# A minibinder against bacterial S-adenosylmethionine decarboxylase

The target was the proenzyme of a bacterial S-adenosylmethionine decarboxylase, an enzyme of polyamine synthesis. Its site comprised a face of beta strands, the adjoining loops and a helical region toward the C-terminus.

Target sequence: MAKKFLGIHVIAELHGCNPEILNNPELITQILLKAAKDAKVTVVDYITKKFEPQGVSAVVVISESHITIHTWPEIEYAALDFYTCGEEDPEKAVREIAKDLGTREMTIFKATRGNINKIKKILKQKRENGEDGKNETRAKQIQVLL

Starting binder, 75 residues: GMIIKINGKDYEVPDDASEQLIMQLEAYKGILDLFEFFYKETKKKRLKRYLDFLKKEEEIMLEELSEENNIKLLN

A model of the two together, with the target as the first chain:
């Protein structure tokens, strides 16, 4: 079958979250690290920062994967993303984080990143439509990176 | 269209772009900005290495998205 993706990216908009949790950098950190542990991935590094007058931002690095979060306690909102390199789908971990934040409503968008077969089809289409001069150079650059 | 700056490059997004596309582009921008911010504050080599990896990944993805959605690189 087709070659694998380079990664899976889950992007989530979390609404109606518990504002006391969203404004607590230690608890935000614990929630992210728990989700990584439950996903059986090894955390390489993490950083959390509390902002004034409120709000938290954090990153967790897992090797060629990450979790990031930004919180706005004043509107009970968090922006969360979890990217994995490889075949692991981070959606379960994202839903676990959302539950631990007390999220009442969530919008999830999942994208596969670096779909090799899709990239090849796009490059072939560009050649057939007579865009070879510009697109051939770019296609060679993409092939080298992949 | 709207202009969004990602990794020092300006992308012009068509007026009819979907809300999902805009959310995706703003997430890519926001993720890079956050890792850049933390690297500048800490100078941790592991953050720099991941930031460099992520810039390469997002460049590939942005070329794919731009082709599929008529996004124009201005510079």

The binder met the target through two helices and their connecting loop. All structures and binding outcomes here were computed from modelled interfaces, not measured. Each step altered the parent sequence, meaning the best design up to that point, and only improvements were carried forward.

## Along the binder's second helix

Step 1 was Y50F. Binder Tyr50 lay against target Val61, Glu64, Ser65 and His66, with a hydrogen bond to His66. The variant was predicted to bind far worse. Phenylalanine kept the same neighbors but lost the hydrogen bond, suggesting that the hydroxyl mattered in this partly polar patch.

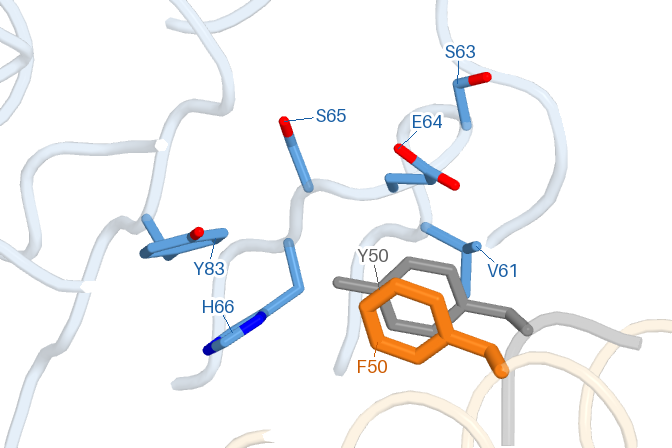
Y50F near target Val61, Glu64, Ser65 and His66, with the old side chain gray, the new one orange and target residues blue. These views use one predicted model apiece and draw its polar contacts as dashes; the text follows the consensus of the predictions, so the two can differ.

Step 2 combined I60F+M61D. Binder Ile60 touched target Leu145, while Met61 grazed target Arg113. The pair was predicted to boost binding and entered the parent sequence. Phe60 settled against target Ile119 and Ile122, and Asp61 formed a salt bridge with target Arg113 and a hydrogen bond to the Gly114 backbone. Nonpolar burial, charge pairing or both may have helped.

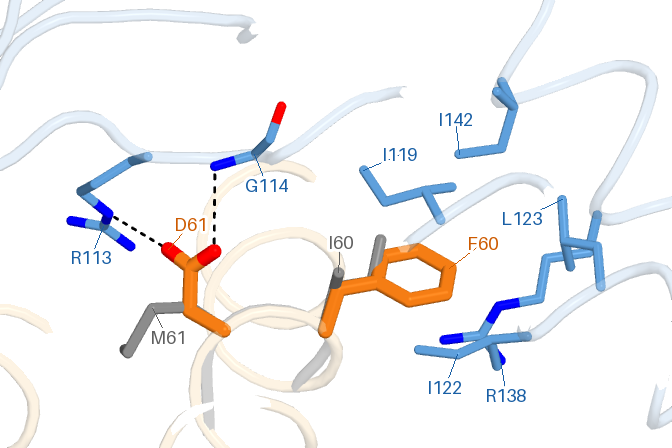
I60F+M61D near target Arg113, Gly114, Ile119 and Ile122, with the old binder laid onto the new pose.

Step 3, F53I, replaced a binder ring that contacted target Glu64, Tyr83 and Leu145. Predicted binding was about the same, so Phe53 stayed. Isoleucine reached only Glu64, implying that the ring's other contacts contributed little.

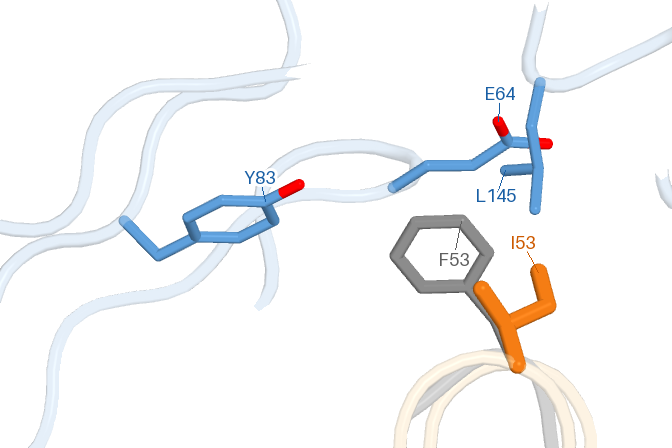
F53I beside target Glu64, Tyr83 and Leu145.

In step 4, E64A shortened the binder's own Glu64, which rested on target Lys118. The variant was expected to be a comparable binder and was not kept. Alanine scarcely reached the lysine, so that contact appeared dispensable.

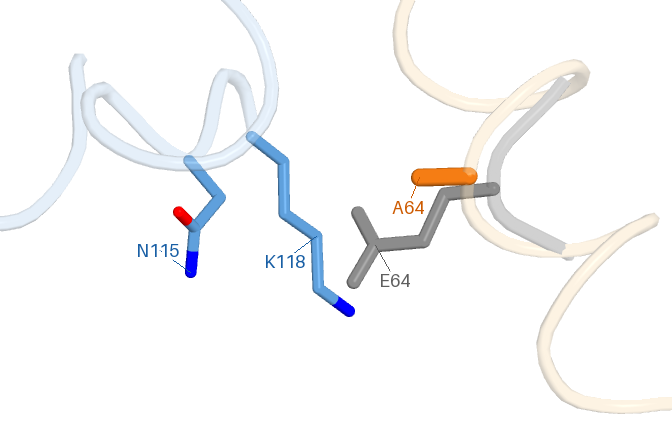
E64A beside target Asn115 and Lys118.

Step 5 made E58Y, where binder Glu58 had a salt bridge with target Arg113. This was predicted to diminish binding. Tyrosine only brushed target His9 and His66, and binder Glu57 lost its hydrogen bond and packing with target Tyr83. The salt bridge also disappeared, but the likelier problem was a bulky, rigid ring unsettling its neighbors.

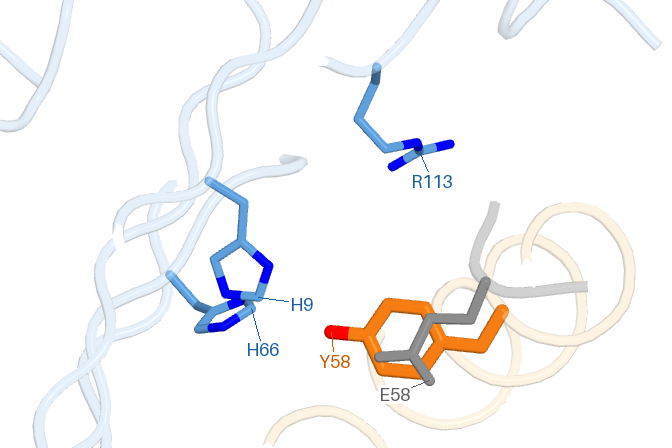
E58Y among target His9, His66 and Arg113.

## The target's strands and flanking helix

Step 6 was F38E+Y50F. Binder Phe38 covered target Ile47, Lys49, Ala58 and Val59, while Tyr50 lay along target Val61 and Glu64 to His66, hydrogen bonding to the histidine's side chain and backbone. The result was expected to be a much weaker binder, and it could not be placed reliably on the target. Y50F had already been costly alone, so any further penalty from a charge on the largely nonpolar patch could not be separated.

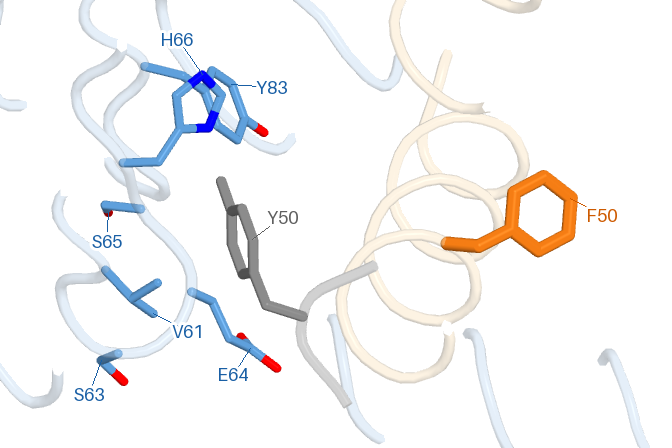
Y50F near target Val61, Glu64 and His66, with the variant laid onto the earlier design's pose.

Step 7 paired L54E+F60Q. Binder Leu54 lightly touched target His66, and Phe60 sat against target Ile119 and Ile122. This variant was predicted to bind far worse, with no dependable model of the complex. Both changes made nonpolar side chains polar, probably raising the cost of burying them, but neither could be blamed individually.

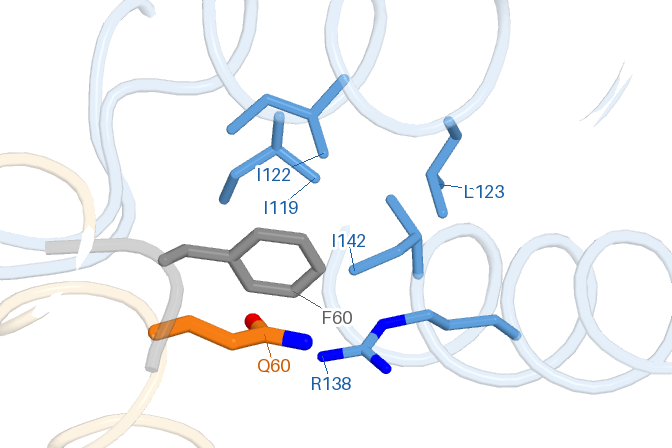
F60Q near target Ile119 and Ile122, with the variant laid onto the earlier design's pose.

Step 8 applied L54M to the same binder leucine at the edge of target His66. The design was predicted to bind about as well, and Leu54 remained. Methionine leaned on target His66 and Tyr83, but losses elsewhere, including binder Glu57's packing against that tyrosine, may have offset the gain.

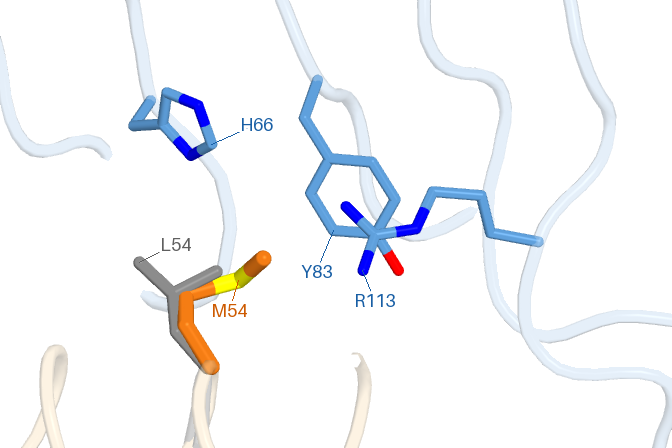
L54M beside target His66, Tyr83 and Arg113.

Step 9, Q24F, changed a first-helix glutamine that rested on target Phe109. It was predicted to diminish binding. The new ring spread across target Ile11, Phe109, Ala111 and Arg113, while binder Ile31 lost contact with target His66. Broader local contact may have come at the expense of how the helix sat.

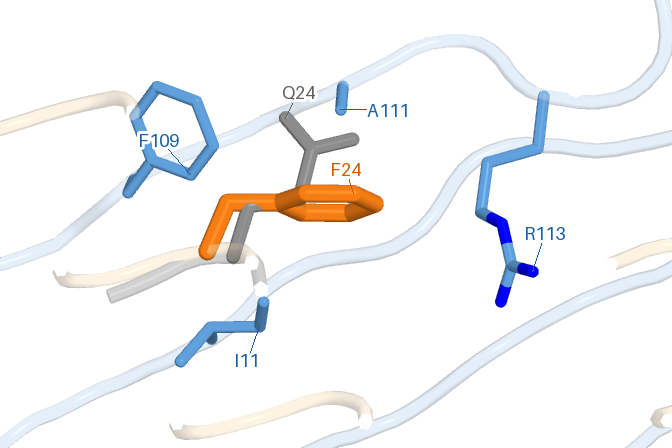
Q24F among target Ile11, Phe109, Ala111 and Arg113.

## The regions around target Ile47 and Arg113

Step 10 introduced K44Q in the binder's loop, where Lys44 formed a salt bridge with target Asp45. The variant was expected to be a weaker binder. Glutamine made only glancing contact with target Asp45 and Ile47, which pointed to a need for positive charge here.

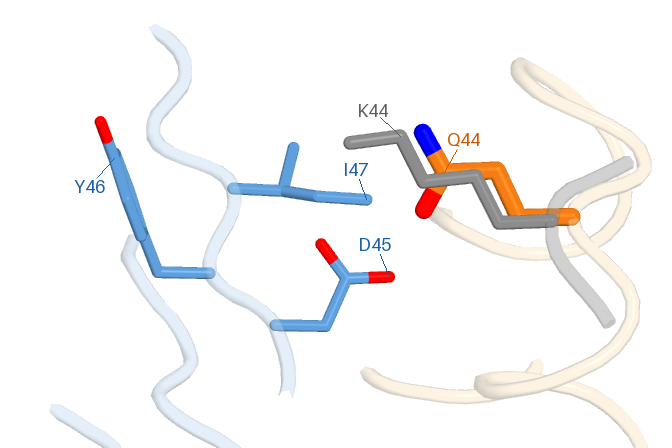
K44Q beside target Asp45, Tyr46 and Ile47.

Step 11 was F38M, at the binder ring over target Ile47, Lys49, Ala58 and Val59. Predicted binding held roughly level, and Phe38 stayed. Methionine touched target Ile47, Lys49, Ser57 and Val59, so its long, flexible side chain apparently covered enough of the same surface.

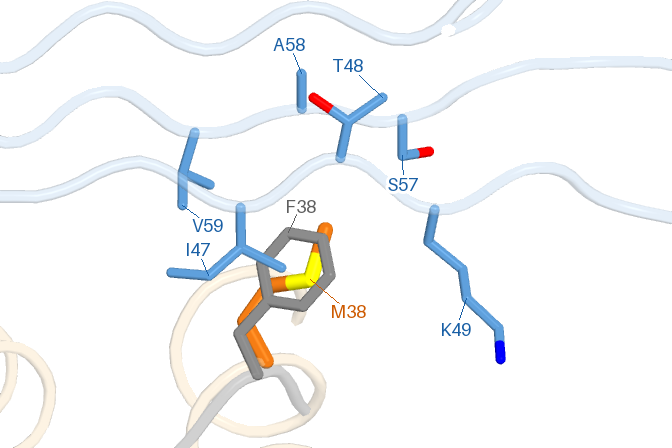
F38M over target Ile47, Lys49, Ser57 and Val59.

In step 12, D61P replaced the binder aspartate that paired with target Arg113 and hydrogen bonded to the Gly114 backbone. The design was predicted to bind worse. Proline made no lasting target contact, and binder Tyr28 also let go of Arg113, although binder Glu59 gained a salt bridge to it. Either the missing carboxylate or proline's tendency to distort helices could explain the decline.

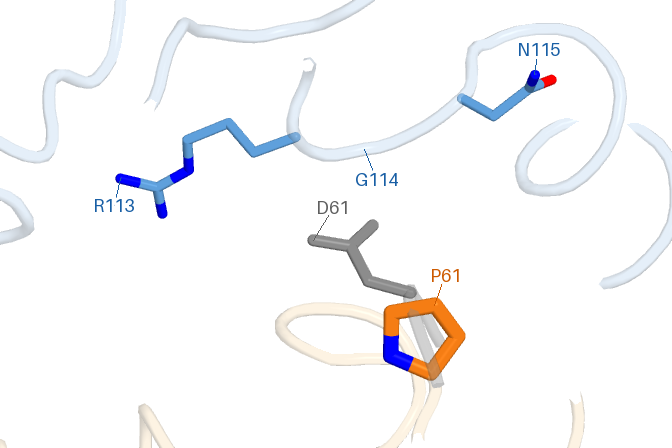
D61P beside target Arg113, Gly114 and Asn115.

Step 13 tried F38L, again at the ring spanning target Ile47, Lys49, Ala58 and Val59. This change was predicted to diminish binding. Leucine retained only Ile47 and Val59. Set beside the methionine result, this suggested that reach toward Lys49 mattered as well as nonpolar character.

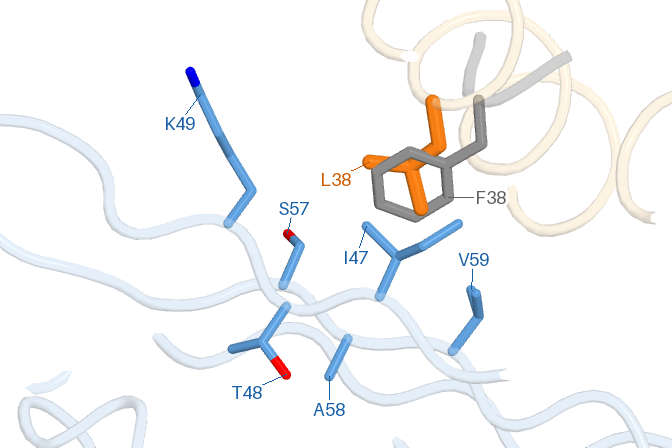
F38L over target Ile47, Lys49, Ala58 and Val59.

Step 14 combined I31T+E57D. Binder Ile31 contacted target His66 and Asp81, while Glu57 lay against target Tyr83 and Arg113, with a hydrogen bond to the former and a salt bridge to the latter. The variant was expected to be a weaker binder. Thr31 kept only His66, and Asp57 preserved the polar links without the packing. Smaller side chains may have loosened the fit at either position.

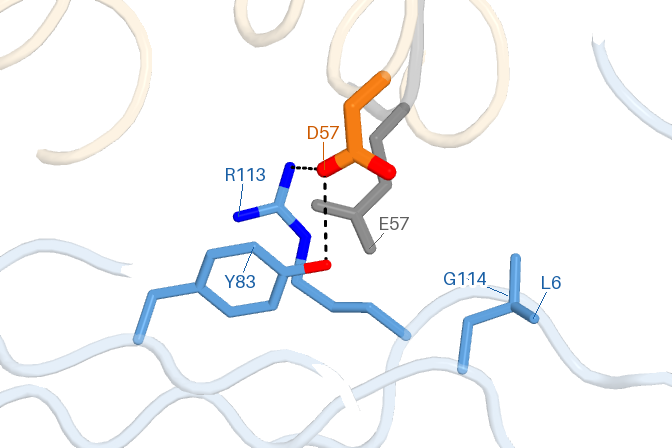
E57D near target Tyr83 and Arg113.

Step 15 was R46Q+F60L. Binder Arg46 hydrogen bonded to the backbone of target Val44, and Phe60 touched target Ile119 and Ile122. The variant was predicted to bind similarly and was not adopted. Gln46 rested on Val44, while Leu60 met target Leu6, Ile119 and Ile142. Another nonpolar residue thus seemed acceptable at position 60, though the changes could have compensated for each other.

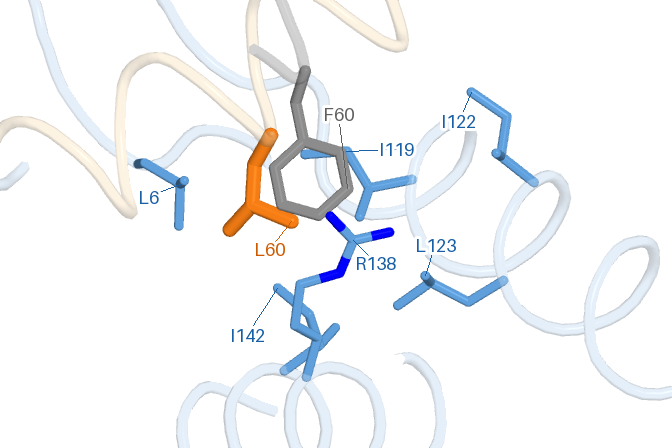
F60L among target Leu6, Ile119, Ile122 and Ile142.

## Across the sheet from target Phe109

Step 16 made M23V, where binder Met23 extended to target Glu13 and Thr107. The design was predicted to bind better and became the parent sequence. Valine nestled against target Ile11 and Phe109. Binder Glu19 also reached Phe109, and binder Gln20 gained a hydrogen bond to the backbone of target Lys110. A compact side chain probably let this end of the helix seat more closely.

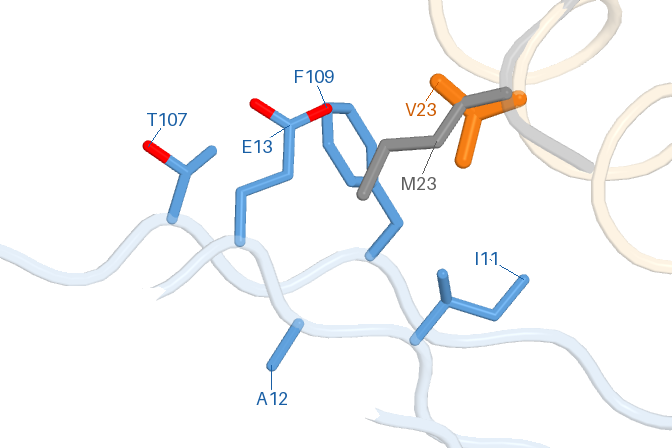
M23V among target Ile11, Glu13, Thr107 and Phe109.

Step 17 paired V23I+E57N. Binder Val23 touched target Ile11 and Phe109, while Glu57 had packing and a hydrogen bond with target Tyr83, plus a salt bridge to Arg113. Together the changes were predicted to diminish binding sharply. Ile23 kept only Phe109, the recently gained contacts of binder Glu19 and Gln20 vanished, and Asn57 merely skimmed target Leu6, Tyr83 and Arg113. Extra bulk at 23 and lost charge at 57 were both plausible causes.

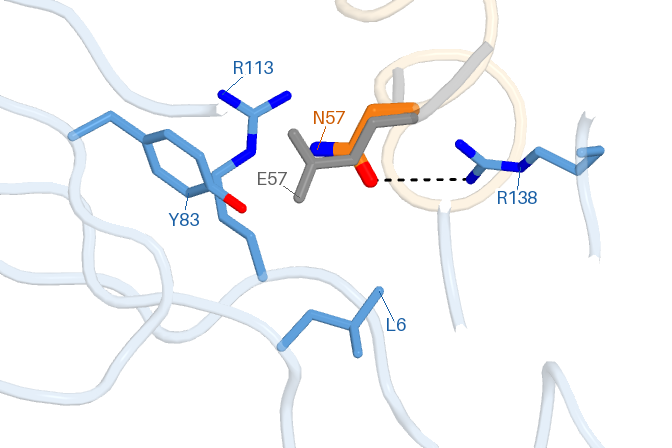
E57N near target Leu6, Tyr83, Arg113 and Arg138.

Step 18, E58M, replaced the binder glutamate paired with target Arg113. The variant was expected to be a stronger binder and took over as the parent sequence. Methionine only grazed target His9, His66 and Arg113, which did not explain the gain. Farther away, binder Leu34, Phe38 and Leu47 picked up target Ser57, Thr48 and Asp45, respectively. A flexible chain may have allowed a shift in seating that tyrosine had not.

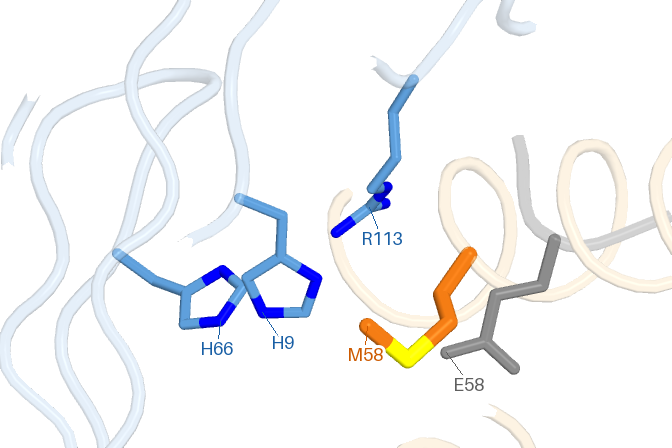
E58M among target His9, His66 and Arg113.

Step 19 was I31L+F38Y. Binder Ile31 touched target Asp81, and Phe38 covered target Ile47 to Lys49 and Ser57 to Val59. The design was predicted to bind far worse. Leu31 added target His66 and Thr68, while Tyr38 hydrogen bonded to the side chain and backbone of target Ser57 but lost Thr48 and Ala58. Accommodating the hydroxyl may have displaced the ring, although the leucine could also have been responsible.

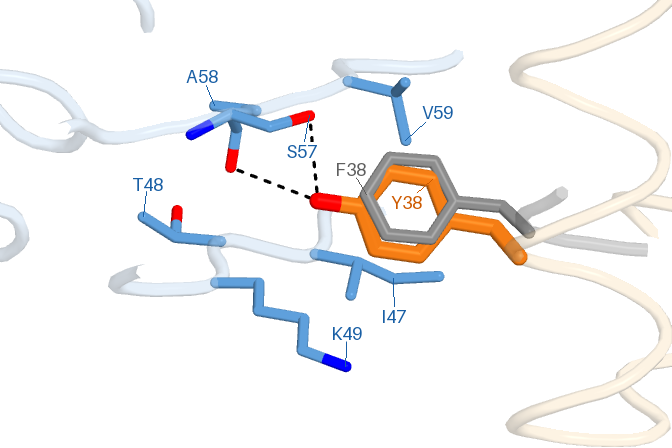
F38Y over target Ile47, Lys49, Ser57 and Val59.

## The interface as a whole

The best design came from step 18 and carried M23V+E58M+I60F+M61D. It was predicted to bind far better than the starting binder, and its interface was modelled with confidence.

Final sequence: GMIIKINGKDYEVPDDASEQLIVQLEAYKGILDLFEFFYKETKKKRLKRYLDFLKKEMEFDLEELSEENNIKLLN

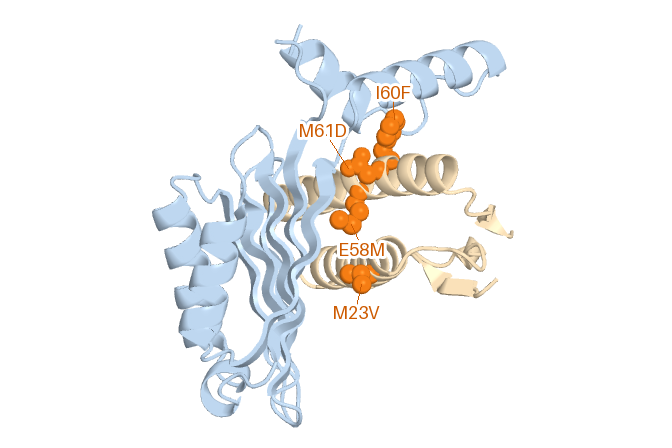
The final complex, with the target pale blue, the binder pale orange and side chains that differ from the start as orange spheres.

On the binder's first helix, the predictions favored nonpolar side chains sized to the target's strands. Compact valine suited position 23, beside target Phe109. Position 38 called for phenylalanine or methionine, long enough to span target Ile47, Lys49 and Val59. In the loop, positively charged Lys44 was preferred opposite target Asp45.

On the second helix, the predictions favored tyrosine at 50, although its hydrogen bond to target His66 was absent from the final model, and flexible methionine at 58. They also favored, as a pair, a large nonpolar residue at 60 against target Ile119 and aspartate at 61 facing target Arg113. Nonpolar leucine or methionine at 54 and glutamate at 57, which ended up paired with target Arg138, looked worth keeping, though the evidence against alternatives came from combined changes. Binder positions 53 and 64 tolerated smaller side chains when tested.

The predictions argued against aromatic rings at 24 or 58, leucine at 38, proline at 61, and removal of the Lys44 charge or the Tyr50 hydroxyl. Glutamate or tyrosine at 38 and polar residues at 54 or 60 were also suspect, having appeared only in pairs predicted to bind far worse.